Shaping a nanobody against a HicA family toxin

The site on this target poses a mixed chemical problem: lysines and arginines lie among hydrophobic side chains, on a surface built from helices, strands and loops. A binder has to cover the nonpolar parts without leaving charged groups stripped of both water and partners. The target is a HicA family addiction module toxin from the Parcubacteria group, possibly a single domain of it, and the binder is a nanobody. All structures and binding effects described here are model predictions, not experimental findings.

Target sequence: MPKLPAVKPRDFIRVVIKLGFFRHHKSQGSHIAMTHPDGRRVVVAMHAGRDIPKGTLYAMIKDLNISTSEFIDLL

Starting nanobody: QVQLVESGGGLVQAGGSLRLSCAASGFTSRIVSMGWYRQAPGKEREFVAAIIVAISRTYYADSVKGRFTISRDNAKNTVYLQMNSLKPEDTAVYYCAVKAFESPDSIYAITYWGQGTQVTVSS

Predicted structure:
Amino acid sequence: MPKLPAVKPRDFIRVVIKLGFFRHHKSQGSHIAMTHPDGRRVVVAMHAGRDIPKGTLYAMIKDLNISTSEFIDLL
Amino acid sequence: QVQLVESGGGLVQAGGSLRLSCAASGFTSRIVSMGWYRQAPGKEREFVAAIIVAISRTYYADSVKGRFTISRDNAKNTVYLQMNSLKPEDTAVYYCAVKAFESPDSIYAITYWGQGTQVTVSS
């Protein structure tokens, strides 16, 4: 299994946008909720300048139902 | 100067086919998806089909599954909608829709719309 690099919330959001997730409305706050046309949903906590903890990142990728290598390819 | 140029609409008998195309140009940020929406008189614009560019995956509204096929020409940034087994209820203005990042480093994508092309299916 390839080792995950450090990933910030902004990087994660850009990957899920590339996967087809979208925001229904622009929102403010520390959490961004996004939906996919196939019904998948994700919520990303925006903590500027902080990497997502690796355990949390693995769980978030698993919830996208994609492999770690697929995620890395979209960075 | 983003431009979306649709073509291929027209009048067709029920059961017939049409092929729509949309050529996209002038984008300076990564395109995320390309697709089609439609709007019948007095109704809201509704999703028809889309391709997610990064993974080349297609999605369809339930009302068109099995009848419509979306495809893309990567070299020309052109998306196509092959519409088969057309029904009168498919009558609408069809809009090309392209989602792209707002800017190269943005976490927002915006939708650019074409001018629309009329599809009319007579019974």

Residues are numbered sequentially along each chain, without an antibody numbering scheme. At the start, the nanobody's CDR3 loop lies against the target's helical R10, I13, R14, I17 and K18 and reaches its R23. CDR1 meets the target's I17 and K18, and CDR2 its K18, L19, G20 and H36. Every substitution is made in the nanobody, and each step is compared with the working design, the best one so far.

Step 1 is V32T in CDR1, where the valine packs against the target's I17. The modelled interface improves, and T32 is kept. Threonine holds the same contact with a similar branched shape, exchanging a methyl for a hydroxyl. No new interaction appears to explain the gain.

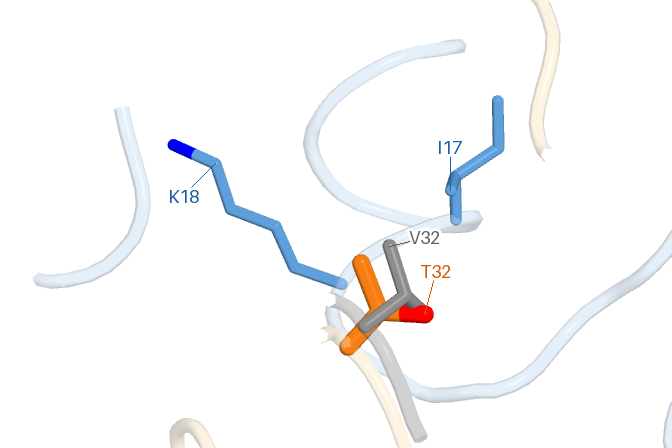
V32T beside the target's I17 and K18, with the old side chain in gray, the new one in orange and target residues in blue. Each close-up shows one of several predicted models, with close polar atoms joined by dashes; the text counts only contacts that most of the models share.

Step 2 combines I52L in CDR2 with Y108E in CDR3. I52 rests on the target's L19 and G20, while Y108 packs against and hydrogen-bonds to its R23. The calculation favors the pair, and both join the working design. L52 keeps the isoleucine's contacts, E108 forms a salt bridge with R23, and the nanobody's Y59 gains a hydrogen bond to the target's H36. Pairing opposite charges is a plausible source of the gain, though neither substitution is tested alone.

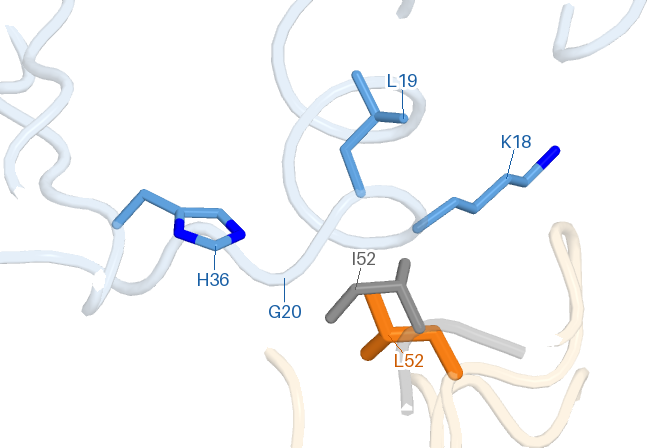
I52L with the target's K18, L19, G20 and H36.

Step 3 makes I55P in CDR2 and S103Q and A109G in CDR3. I55 lies against the target's L19 and L74, whereas S103 only grazes its R14 and A109 its I17. The modelled interface deteriorates sharply, and the model cannot place the nanobody reliably. Proline restricts the backbone and glycine loosens it, so either loop may have changed shape.

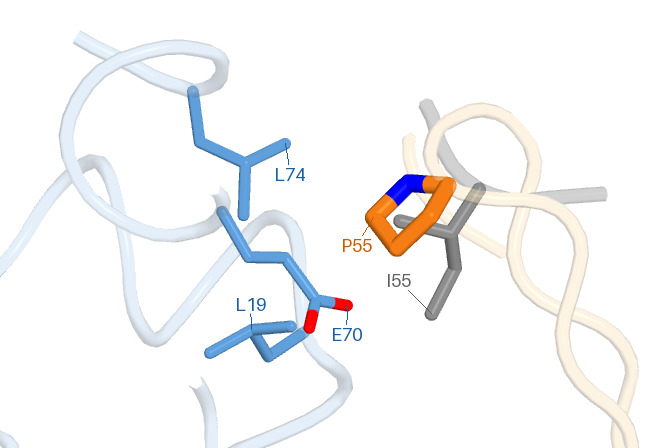
I55P with the target's L19, E70 and L74.

Step 4 pairs R57F in CDR2 with K99L in CDR3, replacing residues that have no lasting contact with the target. This is strongly disfavored by the calculation. Neither new side chain finds a partner. Two positive charges have become hydrophobic groups, but the contacts do not show why that costs so much.

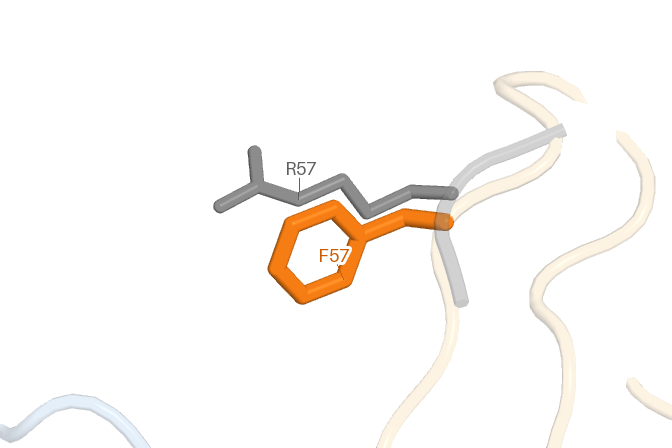
R57F, with no target residue near enough to show.

Step 5 combines R57F with T111Y in CDR3, where the threonine also makes no consistent target contact. The result is far worse in the model, with no dependable docking arrangement. Either aromatic ring might disturb the nanobody's own loops, but this step cannot separate them.

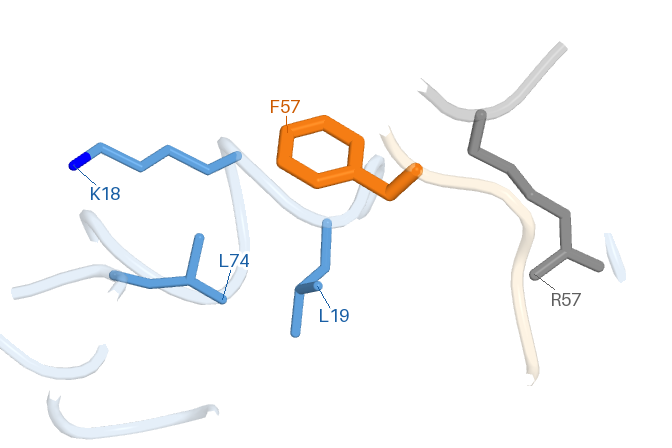
R57F with the target's K18, L19 and L74.

Step 6 brings together L52P and Y59R in CDR2 and F101Y in CDR3. L52 covers the target's L19 and G20, Y59 packs on and hydrogen-bonds to its H36, and F101 lies across its R14, I17 and K18. The calculation strongly disfavors the set and yields no trustworthy complex. Proline could distort CDR2, arginine adds positive charge near a basic surface, and tyrosine brings a hydroxyl that needs a partner. Any of these could contribute.

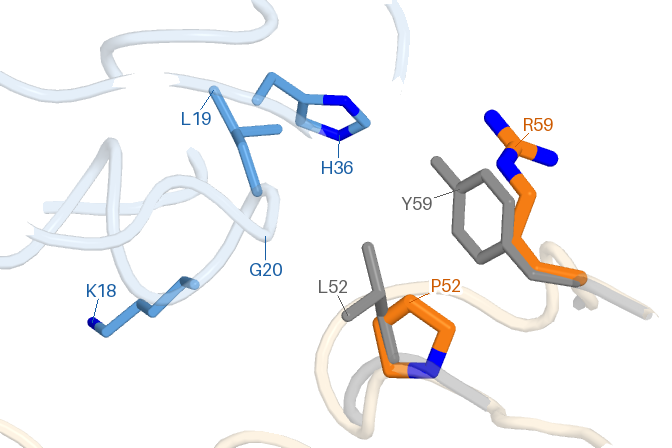
Y59R and L52P, overlaid on the earlier design's pose, with the target's K18, L19, G20 and H36.

Step 7 is S106Q alone, at a CDR3 serine that makes a backbone hydrogen bond with the target's R14. The modelled interface deteriorates badly. The bond disappears, and glutamine merely brushes the target's R10 and R14. A backbone contact can still depend on the side chain: the longer one probably keeps the loop from settling against the helix.

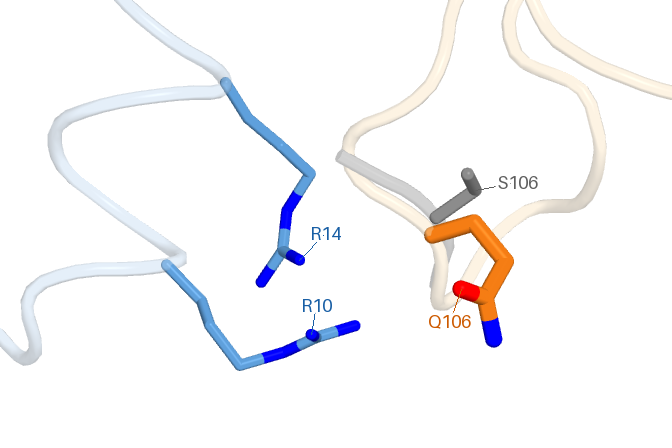
S106Q with the target's R10 and R14.

Step 8 joins R57F to I110T in CDR3, with neither original residue steadily touching the target. The combination is heavily disfavored. The new residues make no lasting contacts either, but the nanobody shifts: its T32 leaves the target's I17, its L52 leaves L19, and its Y59 loses the hydrogen bond to H36. The effect therefore seems indirect.

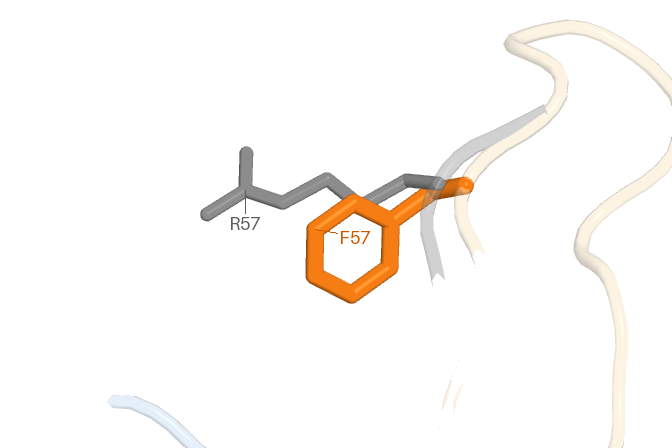
R57F, with no target residue in drawing range.

Step 9 tests T111Y by itself, again replacing a threonine with no regular target partner. The modelled interface deteriorates severely, and no reliable placement emerges. This substitution alone could thus account for step 5. The contacts offer no reason, although a bulky ring might alter how CDR3 folds.

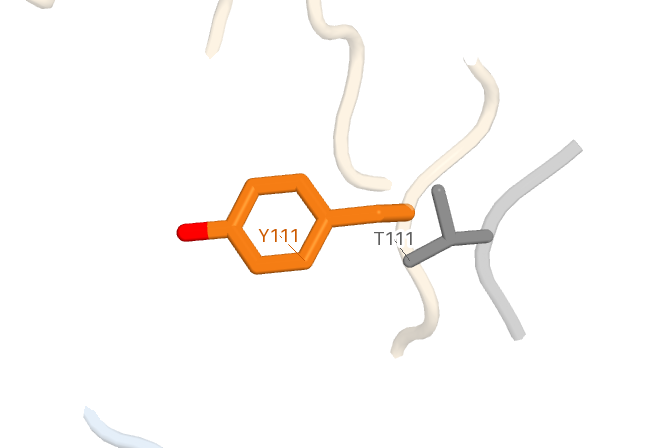
T111Y, with no target residue close enough to appear.

Step 10 makes T32V and the CDR3 substitution P104E. T32 packs on the target's I17, and P104 has a backbone hydrogen bond with its R14. The calculation is essentially indifferent, so the working design stands. V32 retains the packing, and E104 keeps the bond while adding a salt bridge to R14. Undoing step 1 may cancel a gain, or an exposed salt bridge may simply be worth little.

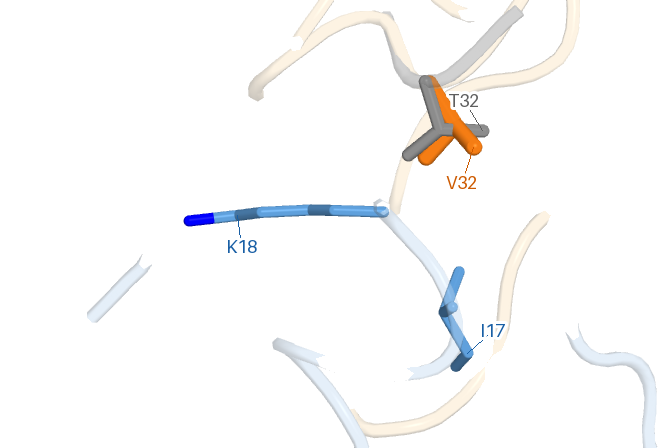
T32V with the target's I17 and K18.

Step 11 is T32I, at the same point of contact with the target's I17. The modelled interface is about as good as before, and threonine stays. Isoleucine still packs on I17, and the nanobody's S103 gains a backbone hydrogen bond with the target's R14. However, its I55 loses the target's L74 and its Y59 lets go of H36, so gains and losses may balance.

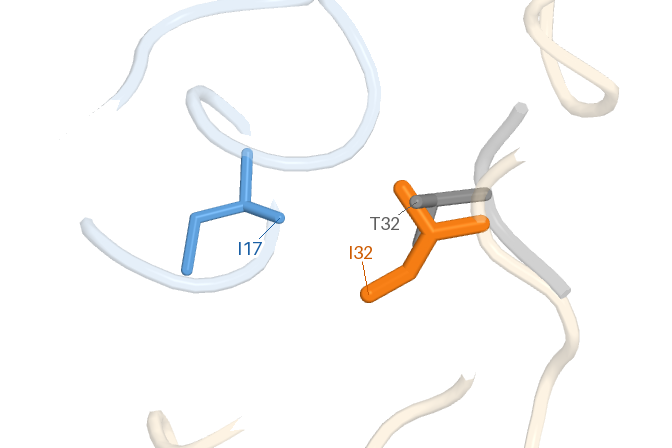
T32I with the target's I17.

Step 12 combines S29D in CDR1 with K99L and I110T, all at positions without sustained target contact. The modelled interface improves, and all three are carried forward. L99 now packs on the target's G20 and F22, while D29 and T110 remain unengaged. The nanobody's T32 adds a hydrogen bond to the backbone of the target's I17 and packs on its K18, and framework residue F47 reaches the target's P37. The nanobody's R30 no longer sits near the like-charged K18, although its L52 gives up G20 and its A54 gives up K18.

New hydrophobic packing and reduced repulsion could both help, but no single substitution can be credited. K99L and I110T each fared poorly alongside R57F, which casts suspicion on that shared partner.

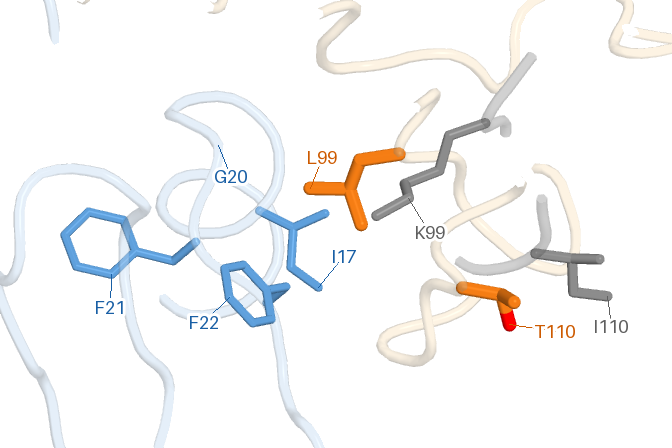
K99L and I110T with the target's I17, G20, F21 and F22.

Step 13 isolates R57F. In the present working design, R57 forms a salt bridge with the target's E70. The calculation strongly disfavors the substitution, and phenylalanine finds no steady partner. The nanobody regains some earlier CDR2 contacts, but loses the hydrogen bond from its T32 to the target's I17, F47's packing on the target's P37 and L99's on its G20. Losing the salt bridge probably matters, yet R57F variants also did badly before that bridge appeared. Arginine may additionally support the loop or the overall docking orientation.

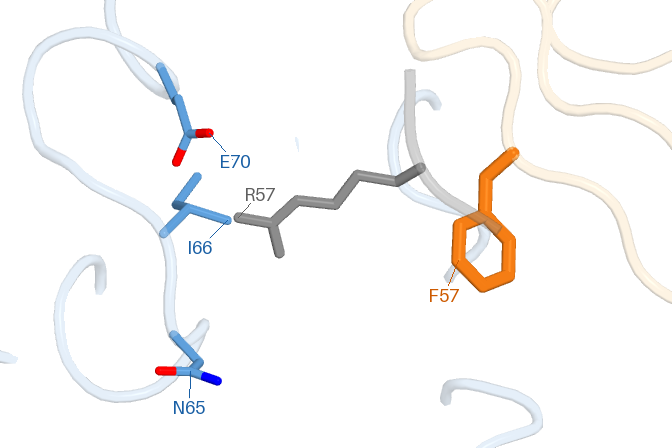
R57F with the target's N65, I66 and E70.

Step 14 pairs T32Q with P104Y. T32 packs on the target's I17 and K18 and bonds to the I17 backbone, while P104 makes its backbone hydrogen bond with the target's R14. The modelled interface deteriorates markedly. Q32 reaches instead to the target's G20 and the backbone of F21, and Y104 loses steady contact. The nanobody's L52 regains G20, but its I55, L99 and F101 lose the target's L74, G20 and K18, respectively. The new side chains seem to pull the interface out of register.

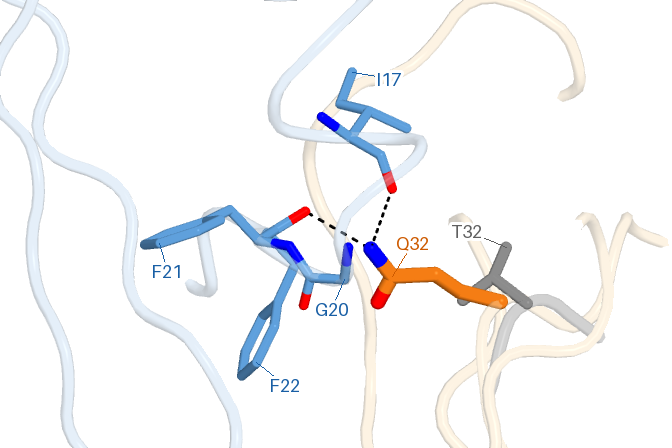
T32Q, with the old binder overlaid on the new pose, near the target's I17, G20, F21 and F22.

Step 15 makes L52Y, L99T and, in CDR3, D105N. L52 touches the target's L19, L99 covers its G20 and F22, and D105 has a backbone hydrogen bond with its R10. The calculation comes down heavily against this variant. Y52 moves to G20, T99 loses contact, and N105 keeps the bond without the negative charge. The nanobody's A54 regains the target's K18, but the contacts that T32 and F47 gained in step 12 vanish. Lost packing at position 99 is one plausible cause among several.

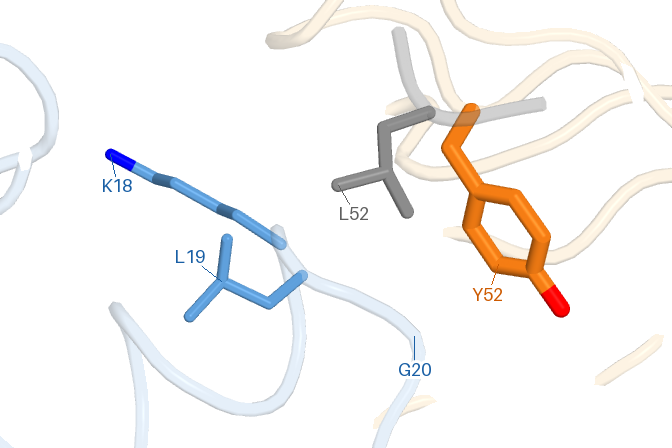
L52Y with the target's K18, L19 and G20.

Step 16 combines T32V, F101G and S106A. T32 bonds to and packs on the target's I17 and touches its K18, F101 spans its R14, I17 and K18, and S106 makes the backbone bond with R14. The modelled interface deteriorates drastically, leaving no credible pose. Removing the phenyl ring is the likeliest culprit, since it strips cover from I17 and the nonpolar stems of the basic residues, but two hydroxyls are lost as well.

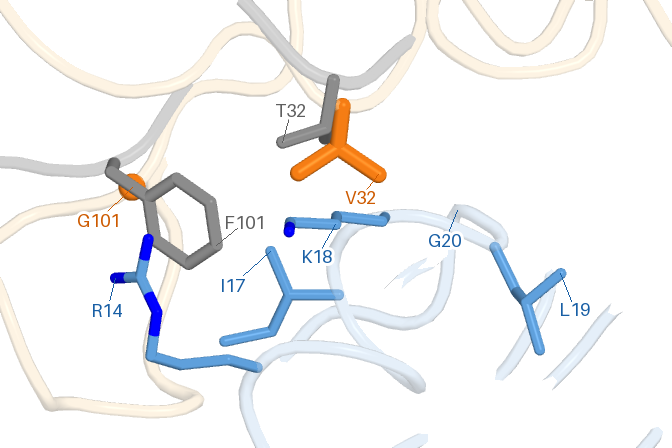
T32V and F101G, overlaid on the earlier design's pose, with the target's R14, I17, K18, L19 and G20.

Step 17 makes A54M in CDR2 and A109K in CDR3. A54 just skims the target's L74, and A109 packs on its I17. The pair is strongly disfavored, and the model settles on no convincing complex. Lysine would put a long, positive side chain against a hydrophobic residue on a basic helix, and methionine may also cause crowding.

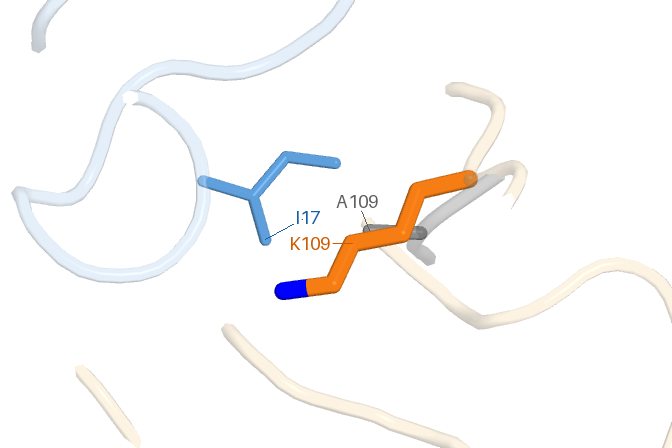
A109K with the target's I17.

The best design overall comes from step 12 and carries S29D, V32T, I52L, K99L, Y108E and I110T. The calculation favors it over the start by a wide margin and predicts its interface with confidence.

Final nanobody: QVQLVESGGGLVQAGGSLRLSCAASGFTDRITSMGWYRQAPGKEREFVAAILVAISRTYYADSVKGRFTISRDNAKNTVYLQMNSLKPEDTAVYYCAVLAFESPDSIEATTYWGQGTQVTVSS

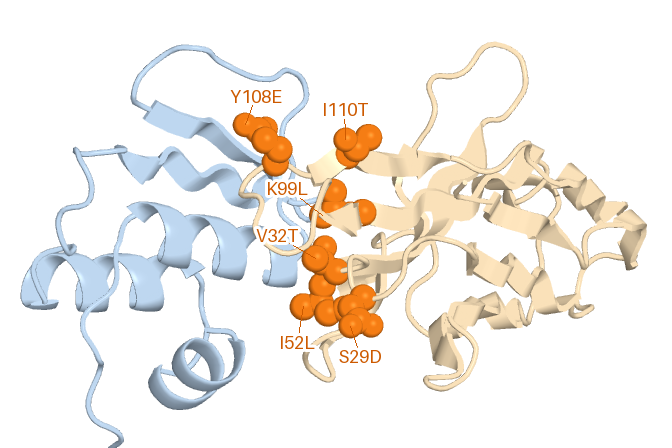
The final complex, with the target in pale blue, the nanobody in pale orange and side chains that differ from the start as orange spheres.

The predictions favor a binder that covers the target's I17 and its neighbors with closely fitting side chains. In this nanobody, that means an aromatic F101, a small A109 and a compact, branched residue at 32, preferably threonine for its backbone hydrogen bond. Its I107 covers the target's R10 and I13, and positions 104 to 106 make backbone bonds with R10 and R14, with serine preferred to glutamine at 106. Further packing comes from the nanobody's L99 on the target's G20 and F22, L52 on L19, I55 on L74, Y59 on H36 and F47 on P37, though these are not tested individually.

Around that packing, the favored design matches charges locally: its E108 meets the target's R23, its E102 meets K26, and its R57 meets E70. The clearest things to avoid are phenylalanine at 57, glutamine at 106 and tyrosine at 111, each strongly disfavored on its own. On the weaker evidence of combined substitutions, the predictions also discourage proline at 52 or 55, removal of the ring at 101, and a long positive side chain facing the target's I17.